# Reshaping a nanobody's contacts with DNA polymerase III subunit chi

The target was chi, an accessory subunit of the bacterial replicative enzyme DNA polymerase III, here from Gammaproteobacteria.

Target sequence: MTRINFYQVGIEETVMGFACRLVNMIYKRGHRVHVYTGQEAVAGELDKLLWSWEDARFLPHEMYTKSGSARIKISAHVVPEDHHDVLVNLSEEIPNFFSQFERVAEIVPLDHESRERARENYRFYQDRGYQLEYHQIKGKQDG

Starting nanobody (VHH): QVQLQESGGGLVQPGGSLRLSCAASGTGASLALMGWYRQAPGKERELVASIDSPGTTDYAESVEGRFTISRDNVKNTLYLQMNSLKPEDTAMYYCRDQFFDSWGQGTQVTVSS

Predicted starting complex, target first:
Amino acid sequence: MTRINFYQVGIEETVMGFACRLVNMIYKRGHRVHVYTGQEAVAGELDKLLWSWEDARFLPHEMYTKSGSARIKISAHVVPEDHHDVLVNLSEEIPNFFSQFERVAEIVPLDHESRERARENYRFYQDRGYQLEYHQIKGKQDG
Amino acid sequence: QVQLQESGGGLVQPGGSLRLSCAASGTGASLALMGWYRQAPGKERELVASIDSPGTTDYAESVEGRFTISRDNVKNTLYLQMNSLKPEDTAMYYCRDQFFDSWGQGTQVTVSS
């Protein structure tokens, strides 16, 4: 059954910066990850950031294709069919295919609107009996 | 949704110890991101300690090394162990579900000789 992890980021880190750190951690643990963005502009921005991650290193990735072999894949609108390890949700909604994945990561910035959306998503998973974890990321965590 | 009830406050001499408890009940009582806050007379409410789902803790500088936050997920209870208490620790102490923004009613801690 899909496990859901929420990650609350602090004031000093952007959603995109944290997404790169999270993808790096997943990659280093030997898992495959699909990042679903909901918007082509966000997918493009993430693609650029992952190529230059930590200056001297980059994370091997590609835009999603069914035949691609990269362990990190990005899509804006395409439903992934190639693996079901980890989904990182950077879209504004819960993707209807989320339950096909073993793990889902939700990212929570600290502004009011983002927290309200996160509460709705958390309640959605909780009401359906999914296992949930909520992680506070180091930094200023003013609630 | 979530109901929070603190207990364990009271009067204690400087250098003493108290253990606060916060019982969580109701639907969605997950203890996902919990904290203890305090408010001294005439001051703003401040975060004292927090704990997330995997058990990562964070403390205000004024209490680090003296206070310990912990949780029992079977009993849905949050704890604050307060050691080496000082008069400046005198405050109303509140339990909070930081993610859903739910507050308990508070328990008074008074450190006085």

The site on chi combined a helical face, running from Arg115 to Gln126, with the strand Glu133 to His135 and the loop beyond it, which carries Gln136 and Lys138. Residues are numbered sequentially along each chain, not by an antibody scheme. All structures and binding effects here are model predictions, and experiments might show something different.

## Step 1: Arg96→Pro

The nanobody's Arg96, at the base of CDR3, had no steady contact with chi. The proline variant underperformed the starting design in silico by a wide margin and could not be placed reliably. Proline restricts the backbone and removes an amide hydrogen, so it may have distorted the loop.

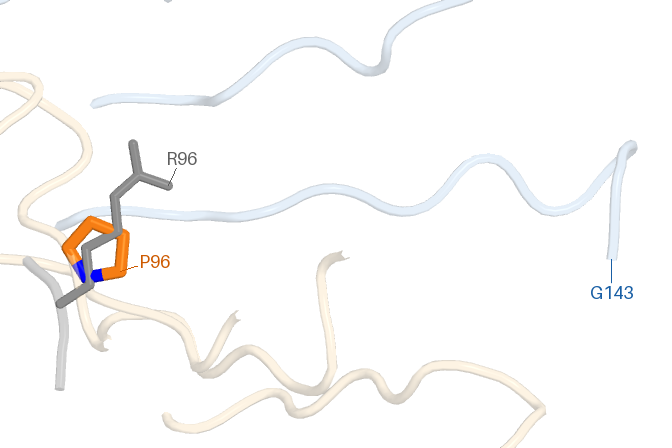
Arg96→Pro near target Gly143, with the old side chain gray, the new one orange and target residues blue. These views use one predicted model apiece and draw its polar contacts as dashes; the text follows the consensus of the predictions, so the two can differ.

## Step 2: Ser30→His + Asp58→Asn

In CDR1, Ser30 hydrogen-bonded to chi's Tyr122, while Asp58 in CDR2 made no lasting contact. Together the substitutions underperformed, leaving the binding mode uncertain. One added a ring and the other removed a charge, and their effects could not be separated.

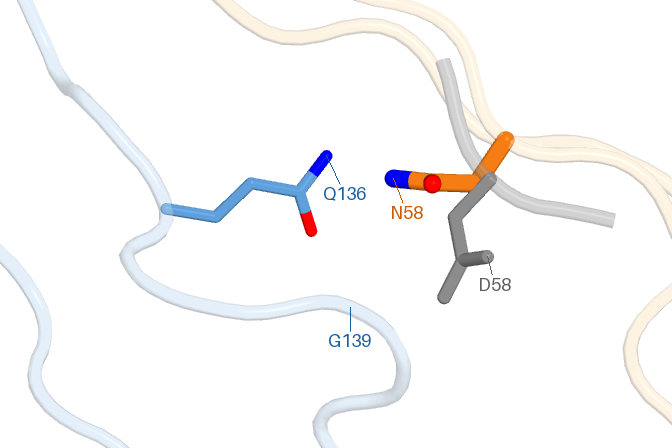
Asp58→Asn with target Gln136 and Gly139.

## Step 3: Pro54→Lys + Phe100→Val

Pro54 in CDR2 rested against chi's His135, and Phe100 in CDR3 lay across the target helix at Arg119, Tyr122 and Arg123. This pair underperformed badly, with no convincing complex. Lysine may have loosened the CDR2 turn, or valine may have been too short to cover the helix.

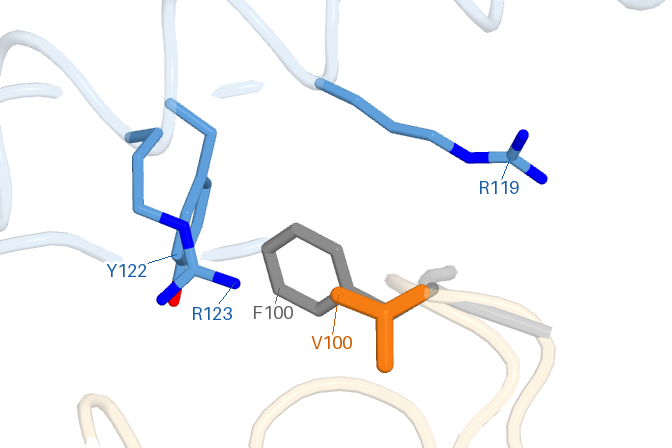
Phe100→Val, laid onto the earlier design's pose, with target Arg119, Tyr122 and Arg123.

## Step 4: Gly28→Leu + Ser50→Thr

Gly28 in CDR1 only grazed chi's Gln126, and Ser50 in CDR2 hydrogen-bonded to chi's Gln136. The variant underperformed in silico and gave no dependable pose. Both substitutions added bulk, so crowding at either position was plausible, as was the loss of glycine's backbone freedom.

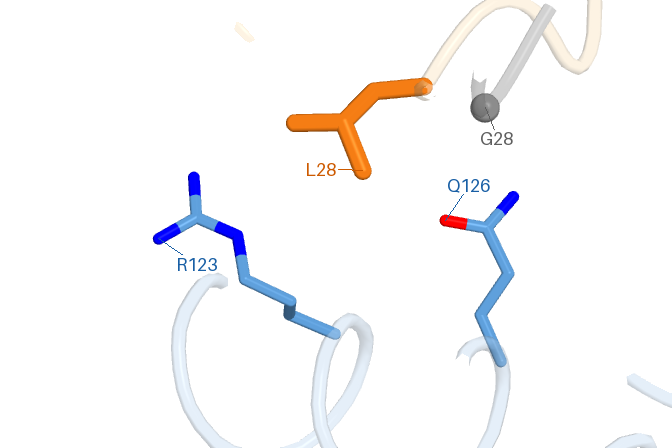
Gly28→Leu with target Arg123 and Gln126.

## Step 5: Thr27→Val

Thr27 in CDR1 made only glancing contact with chi's Arg123. Valine, which keeps the shape but replaces the hydroxyl with a methyl, underperformed, and its placement was uncertain. The interface contacts did not explain this result.

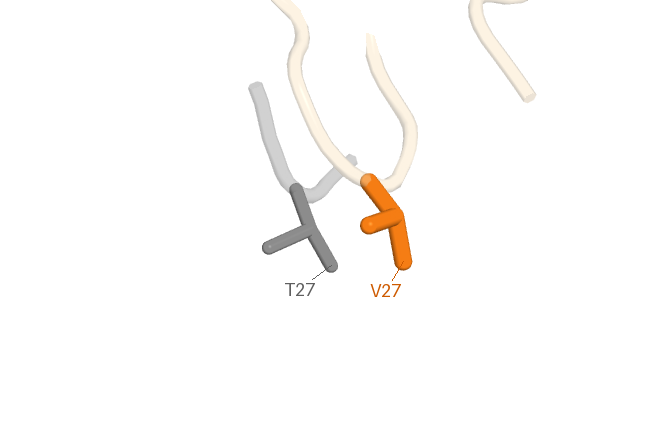
Thr27→Val, with no target residue close enough to draw.

## Step 6: Ser50→Arg

Ser50, the CDR2 partner of chi's Gln136, was now changed alone. The design underperformed the running best, still the starting sequence, and no reliable arrangement emerged. Both replacements tried here were larger than serine, which suggested limited room, although threonine had not been tested by itself.

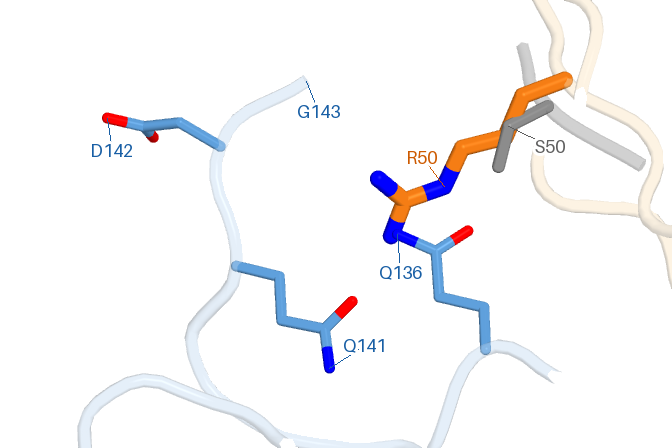
Ser50→Arg with target Gln136, Gln141, Asp142 and Gly143.

## Step 7: Phe99→Glu

Phe99 in CDR3 nestled among chi's Ala118, Arg119, Tyr122 and Tyr134, and its backbone hydrogen-bonded to Arg119. With glutamate, the nanobody underperformed severely and lost any well-defined pose. Despite the nearby arginines, this spot between helix and strand probably needed a nonpolar ring, and burying a carboxylate would be costly.

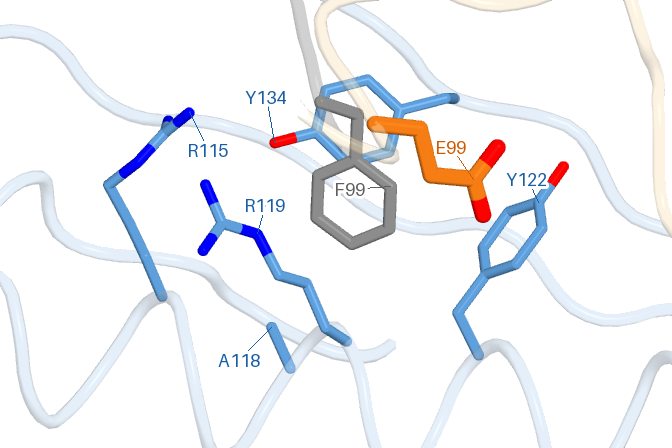
Phe99→Glu, laid onto the earlier design's pose, with target Arg115, Ala118, Arg119, Tyr122 and Tyr134.

## Step 8: Asp52→Asn

Asp52 in CDR2 lay against chi's His135 and Gln136 and hydrogen-bonded to the Gln136 backbone. Although the chemical change was small, the variant underperformed heavily in silico, with no trustworthy pose. Asparagine has nearly the same shape and can still form hydrogen bonds, so the carboxylate itself seemed to matter, perhaps as a stronger acceptor.

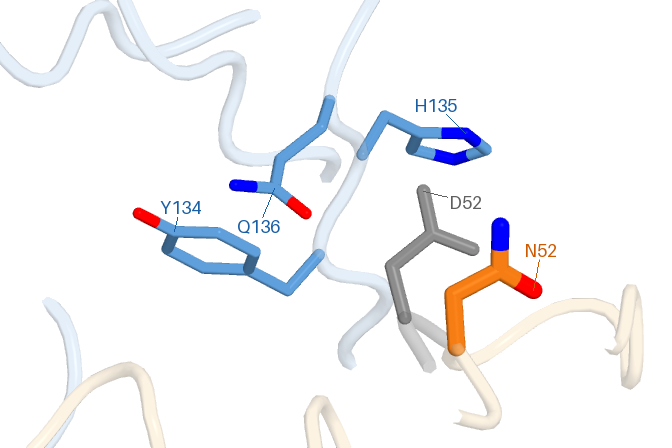
Asp52→Asn with target Tyr134, His135 and Gln136.

## Step 9: Leu33→Met + Phe99→Lys

Leu33 in CDR1 contacted chi's Tyr134 and Gln136, while Phe99 filled the space between the target's helix and strand. The combination underperformed by a large margin and did not dock convincingly. A charge again replacing the Phe99 ring was a likely cause, but methionine's share was unknown.

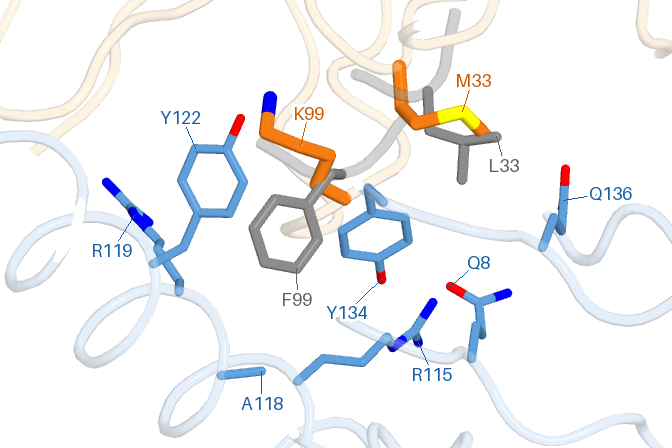
Leu33→Met + Phe99→Lys among target residues including Arg119, Tyr122, Tyr134 and Gln136.

## Step 10: Leu33→Tyr

Leu33 offered only an aliphatic surface to chi's Tyr134 and Gln136. Tyrosine outperformed it in silico, and this design became the running best.

Tyr33 kept those contacts and added a hydrogen bond to Gln136, while Ser50 lost its own bond to that residue. Elsewhere, the Gly28 backbone bonded to chi's Gln126, Phe99 reached chi's Val108, and Asp101 formed a salt bridge with chi's Arg119. A ring tipped with a hydroxyl probably suited this mixed aromatic and polar patch, and may have settled the whole nanobody more snugly.

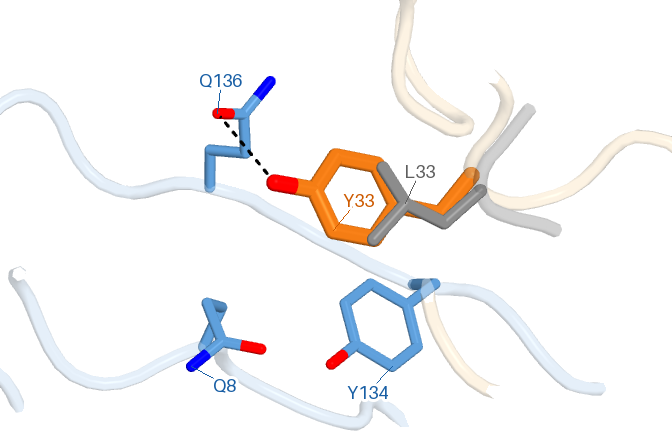
Leu33→Tyr with target Gln8, Tyr134 and Gln136.

## Step 11: Ser53→Thr

Ser53 in CDR2 sat against chi's Glu133 and Tyr134, bonding to the Tyr134 backbone through both its own backbone and its side chain. Threonine performed about as well as the running best and was not carried forward. It reproduced the same contacts, presumably because the hydroxyl was preserved and the extra methyl added little.

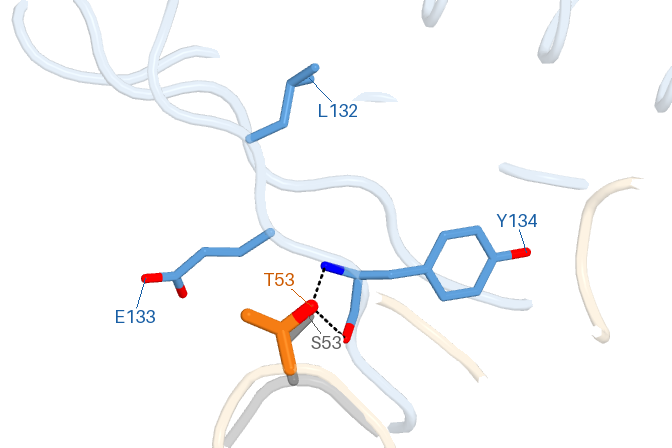
Ser53→Thr with target Leu132, Glu133 and Tyr134.

## Step 12: Tyr33→Leu + Asp58→Asn

Tyr33 touched chi's Tyr134 and hydrogen-bonded to its Gln136, whereas Asp58 had no steady partner. The variant greatly underperformed the running best, and its pose was unresolved. Restoring leucine presumably gave back the gain of step 10. Asn58 had now appeared in two underperforming pairs, but never alone, so its cost remained uncertain.

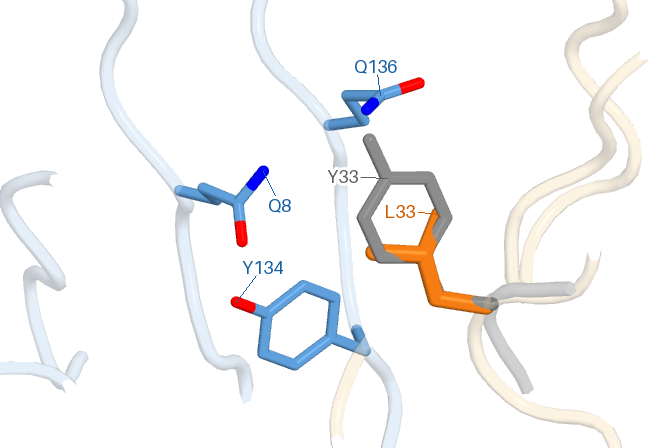
Tyr33→Leu with target Gln8, Tyr134 and Gln136.

## Step 13: Ser30→His + Ala32→Pro

In the running best, these CDR1 residues made only light contact, Ser30 with chi's Tyr122 and Ala32 with chi's Tyr122 and Tyr134. The pair outperformed that design in silico and replaced it, with Tyr33 retained.

His30 lay against Tyr122 and hydrogen-bonded to both it and chi's Gln126, as suits a ring bearing polar nitrogens. Pro32 still only brushed the tyrosines but may have stiffened the loop. Neither could be credited alone, especially since His30 had been part of an underperforming pair in step 2, on a different background.

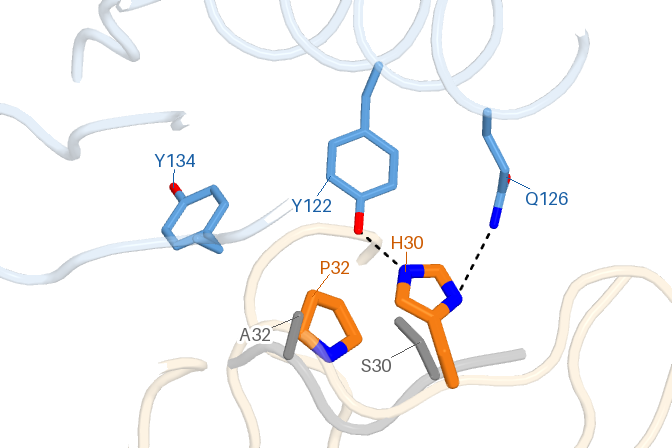
Ser30→His + Ala32→Pro with target Tyr122, Gln126 and Tyr134.

## Step 14: Pro32→Ser + Asp52→Ser

Pro32 skimmed chi's Tyr122 and Tyr134, and Asp52 held the backbone of chi's Gln136. The double serine variant underperformed sharply and yielded no credible complex. Losing the carboxylate fitted the result of step 8, though a more flexible CDR1 could also have contributed.

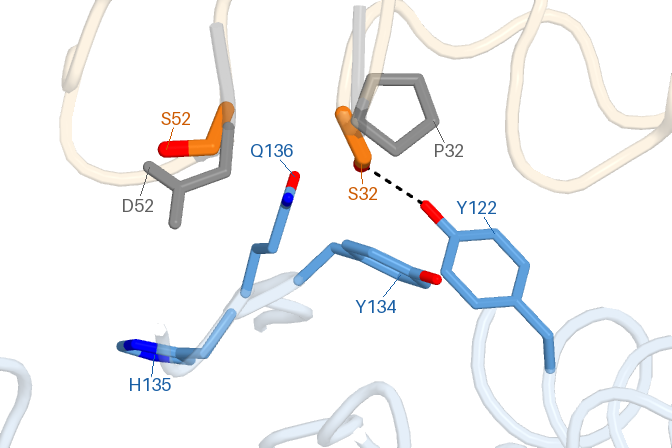
Pro32→Ser + Asp52→Ser with target Tyr122, Tyr134, His135 and Gln136.

## Step 15: Phe99→Asn

By now Phe99 contacted chi's Val108, Ala118, Arg119, Tyr122 and Tyr134, with backbone hydrogen bonds to Arg115 and Arg119. Asparagine underperformed by a wide margin, leaving no secure placement. Acidic, basic and neutral polar replacements had all fared poorly, so the likeliest common cause was the missing hydrophobic ring, whatever the charge.

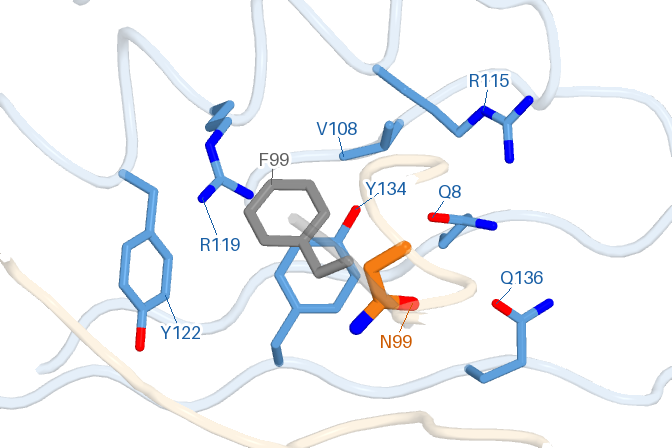
Phe99→Asn among target residues including Val108, Arg115, Arg119, Tyr122 and Tyr134.

## Step 16: Asp101→Glu

Asp101 in CDR3 formed a salt bridge with chi's Arg119. Glutamate roughly matched the running best in silico, and aspartate was kept. The longer side chain reached chi's Arg115 as well as Arg119, but exposed salt bridges often add little, and greater flexibility may have offset any gain.

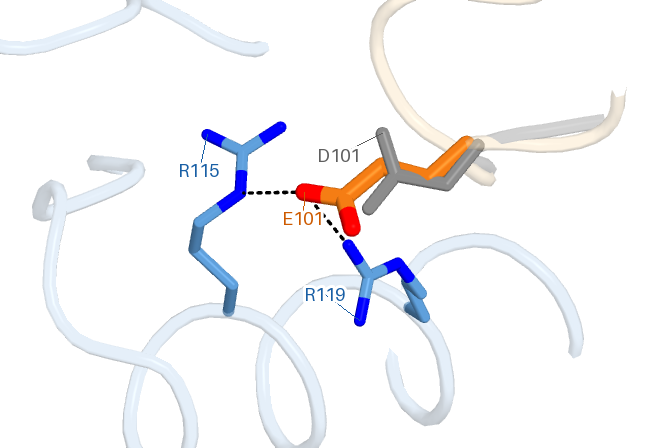
Asp101→Glu with target Arg115 and Arg119.

## Step 17: Asp52→Leu

Asp52 still lay against chi's His135 and Gln136, hydrogen-bonded to the latter's backbone. The leucine variant underperformed the running best by far.

This time a pose was obtained. Leu52 touched chi's Tyr134 and Gln136, but the hydrogen bond and the His135 contact were gone. Tyr33 no longer packed against Gln136, nor Ser53 against chi's Glu133 and Tyr134, although Pro32 pressed closer to chi's Tyr122. Taken with the asparagine and serine variants, this suggested that the carboxylate positioned CDR2 along the target strand.

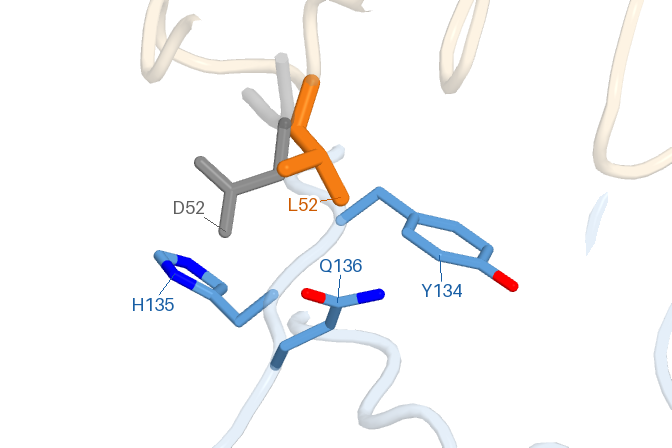
Asp52→Leu with target Tyr134, His135 and Gln136.

## What the predictions favor against chi

The best design overall came from step 13 and carried Ser30→His + Ala32→Pro + Leu33→Tyr. It far outperformed the starting nanobody in silico, although its interface was predicted with only moderate confidence.

Final nanobody: QVQLQESGGGLVQPGGSLRLSCAASGTGAHLPYMGWYRQAPGKERELVASIDSPGTTDYAESVEGRFTISRDNVKNTLYLQMNSLKPEDTAMYYCRDQFFDSWGQGTQVTVSS

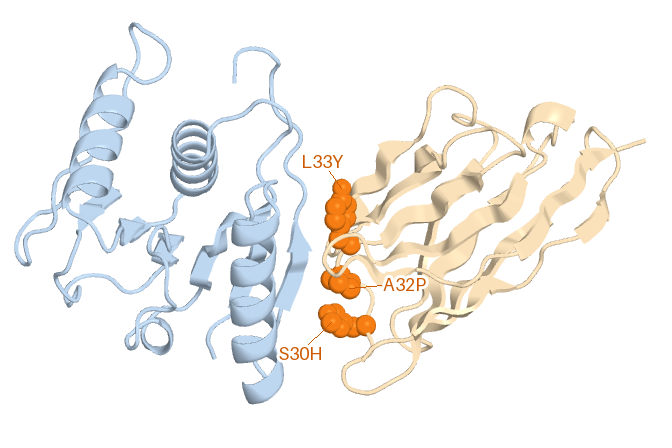
The whole final complex, with the target pale blue, the nanobody pale orange and side chains that differ from the start as orange spheres.

Along chi's helix, the predictions favored aromatic side chains. The nanobody's Phe99 sat between helix and strand and tolerated none of the polar replacements tried, while Phe100 covered chi's Arg119, Tyr122 and Arg123, though it was never changed alone. Either acid served at position 101, facing chi's Arg119. His30, bridging chi's Tyr122 and Gln126, was favored in combination with Pro32.

Along the strand and following loop, the predictions favored precise hydrogen bonding. That meant aspartate at nanobody position 52 for chi's Gln136 backbone, a small hydroxyl side chain at 53 for its Tyr134 backbone, and tyrosine at 33 to combine packing with a bond to Gln136. The nanobody's Thr56 and Thr57 extended the interface to chi's Lys138 but were not tested.

The changes to avoid, on these predictions, were polar or charged residues at nanobody position 99, loss of the Asp52 carboxylate, proline at 96, arginine at 50 and valine at 27. The results at 96 and 27 showed that even residues with little or no target contact were not necessarily free to change.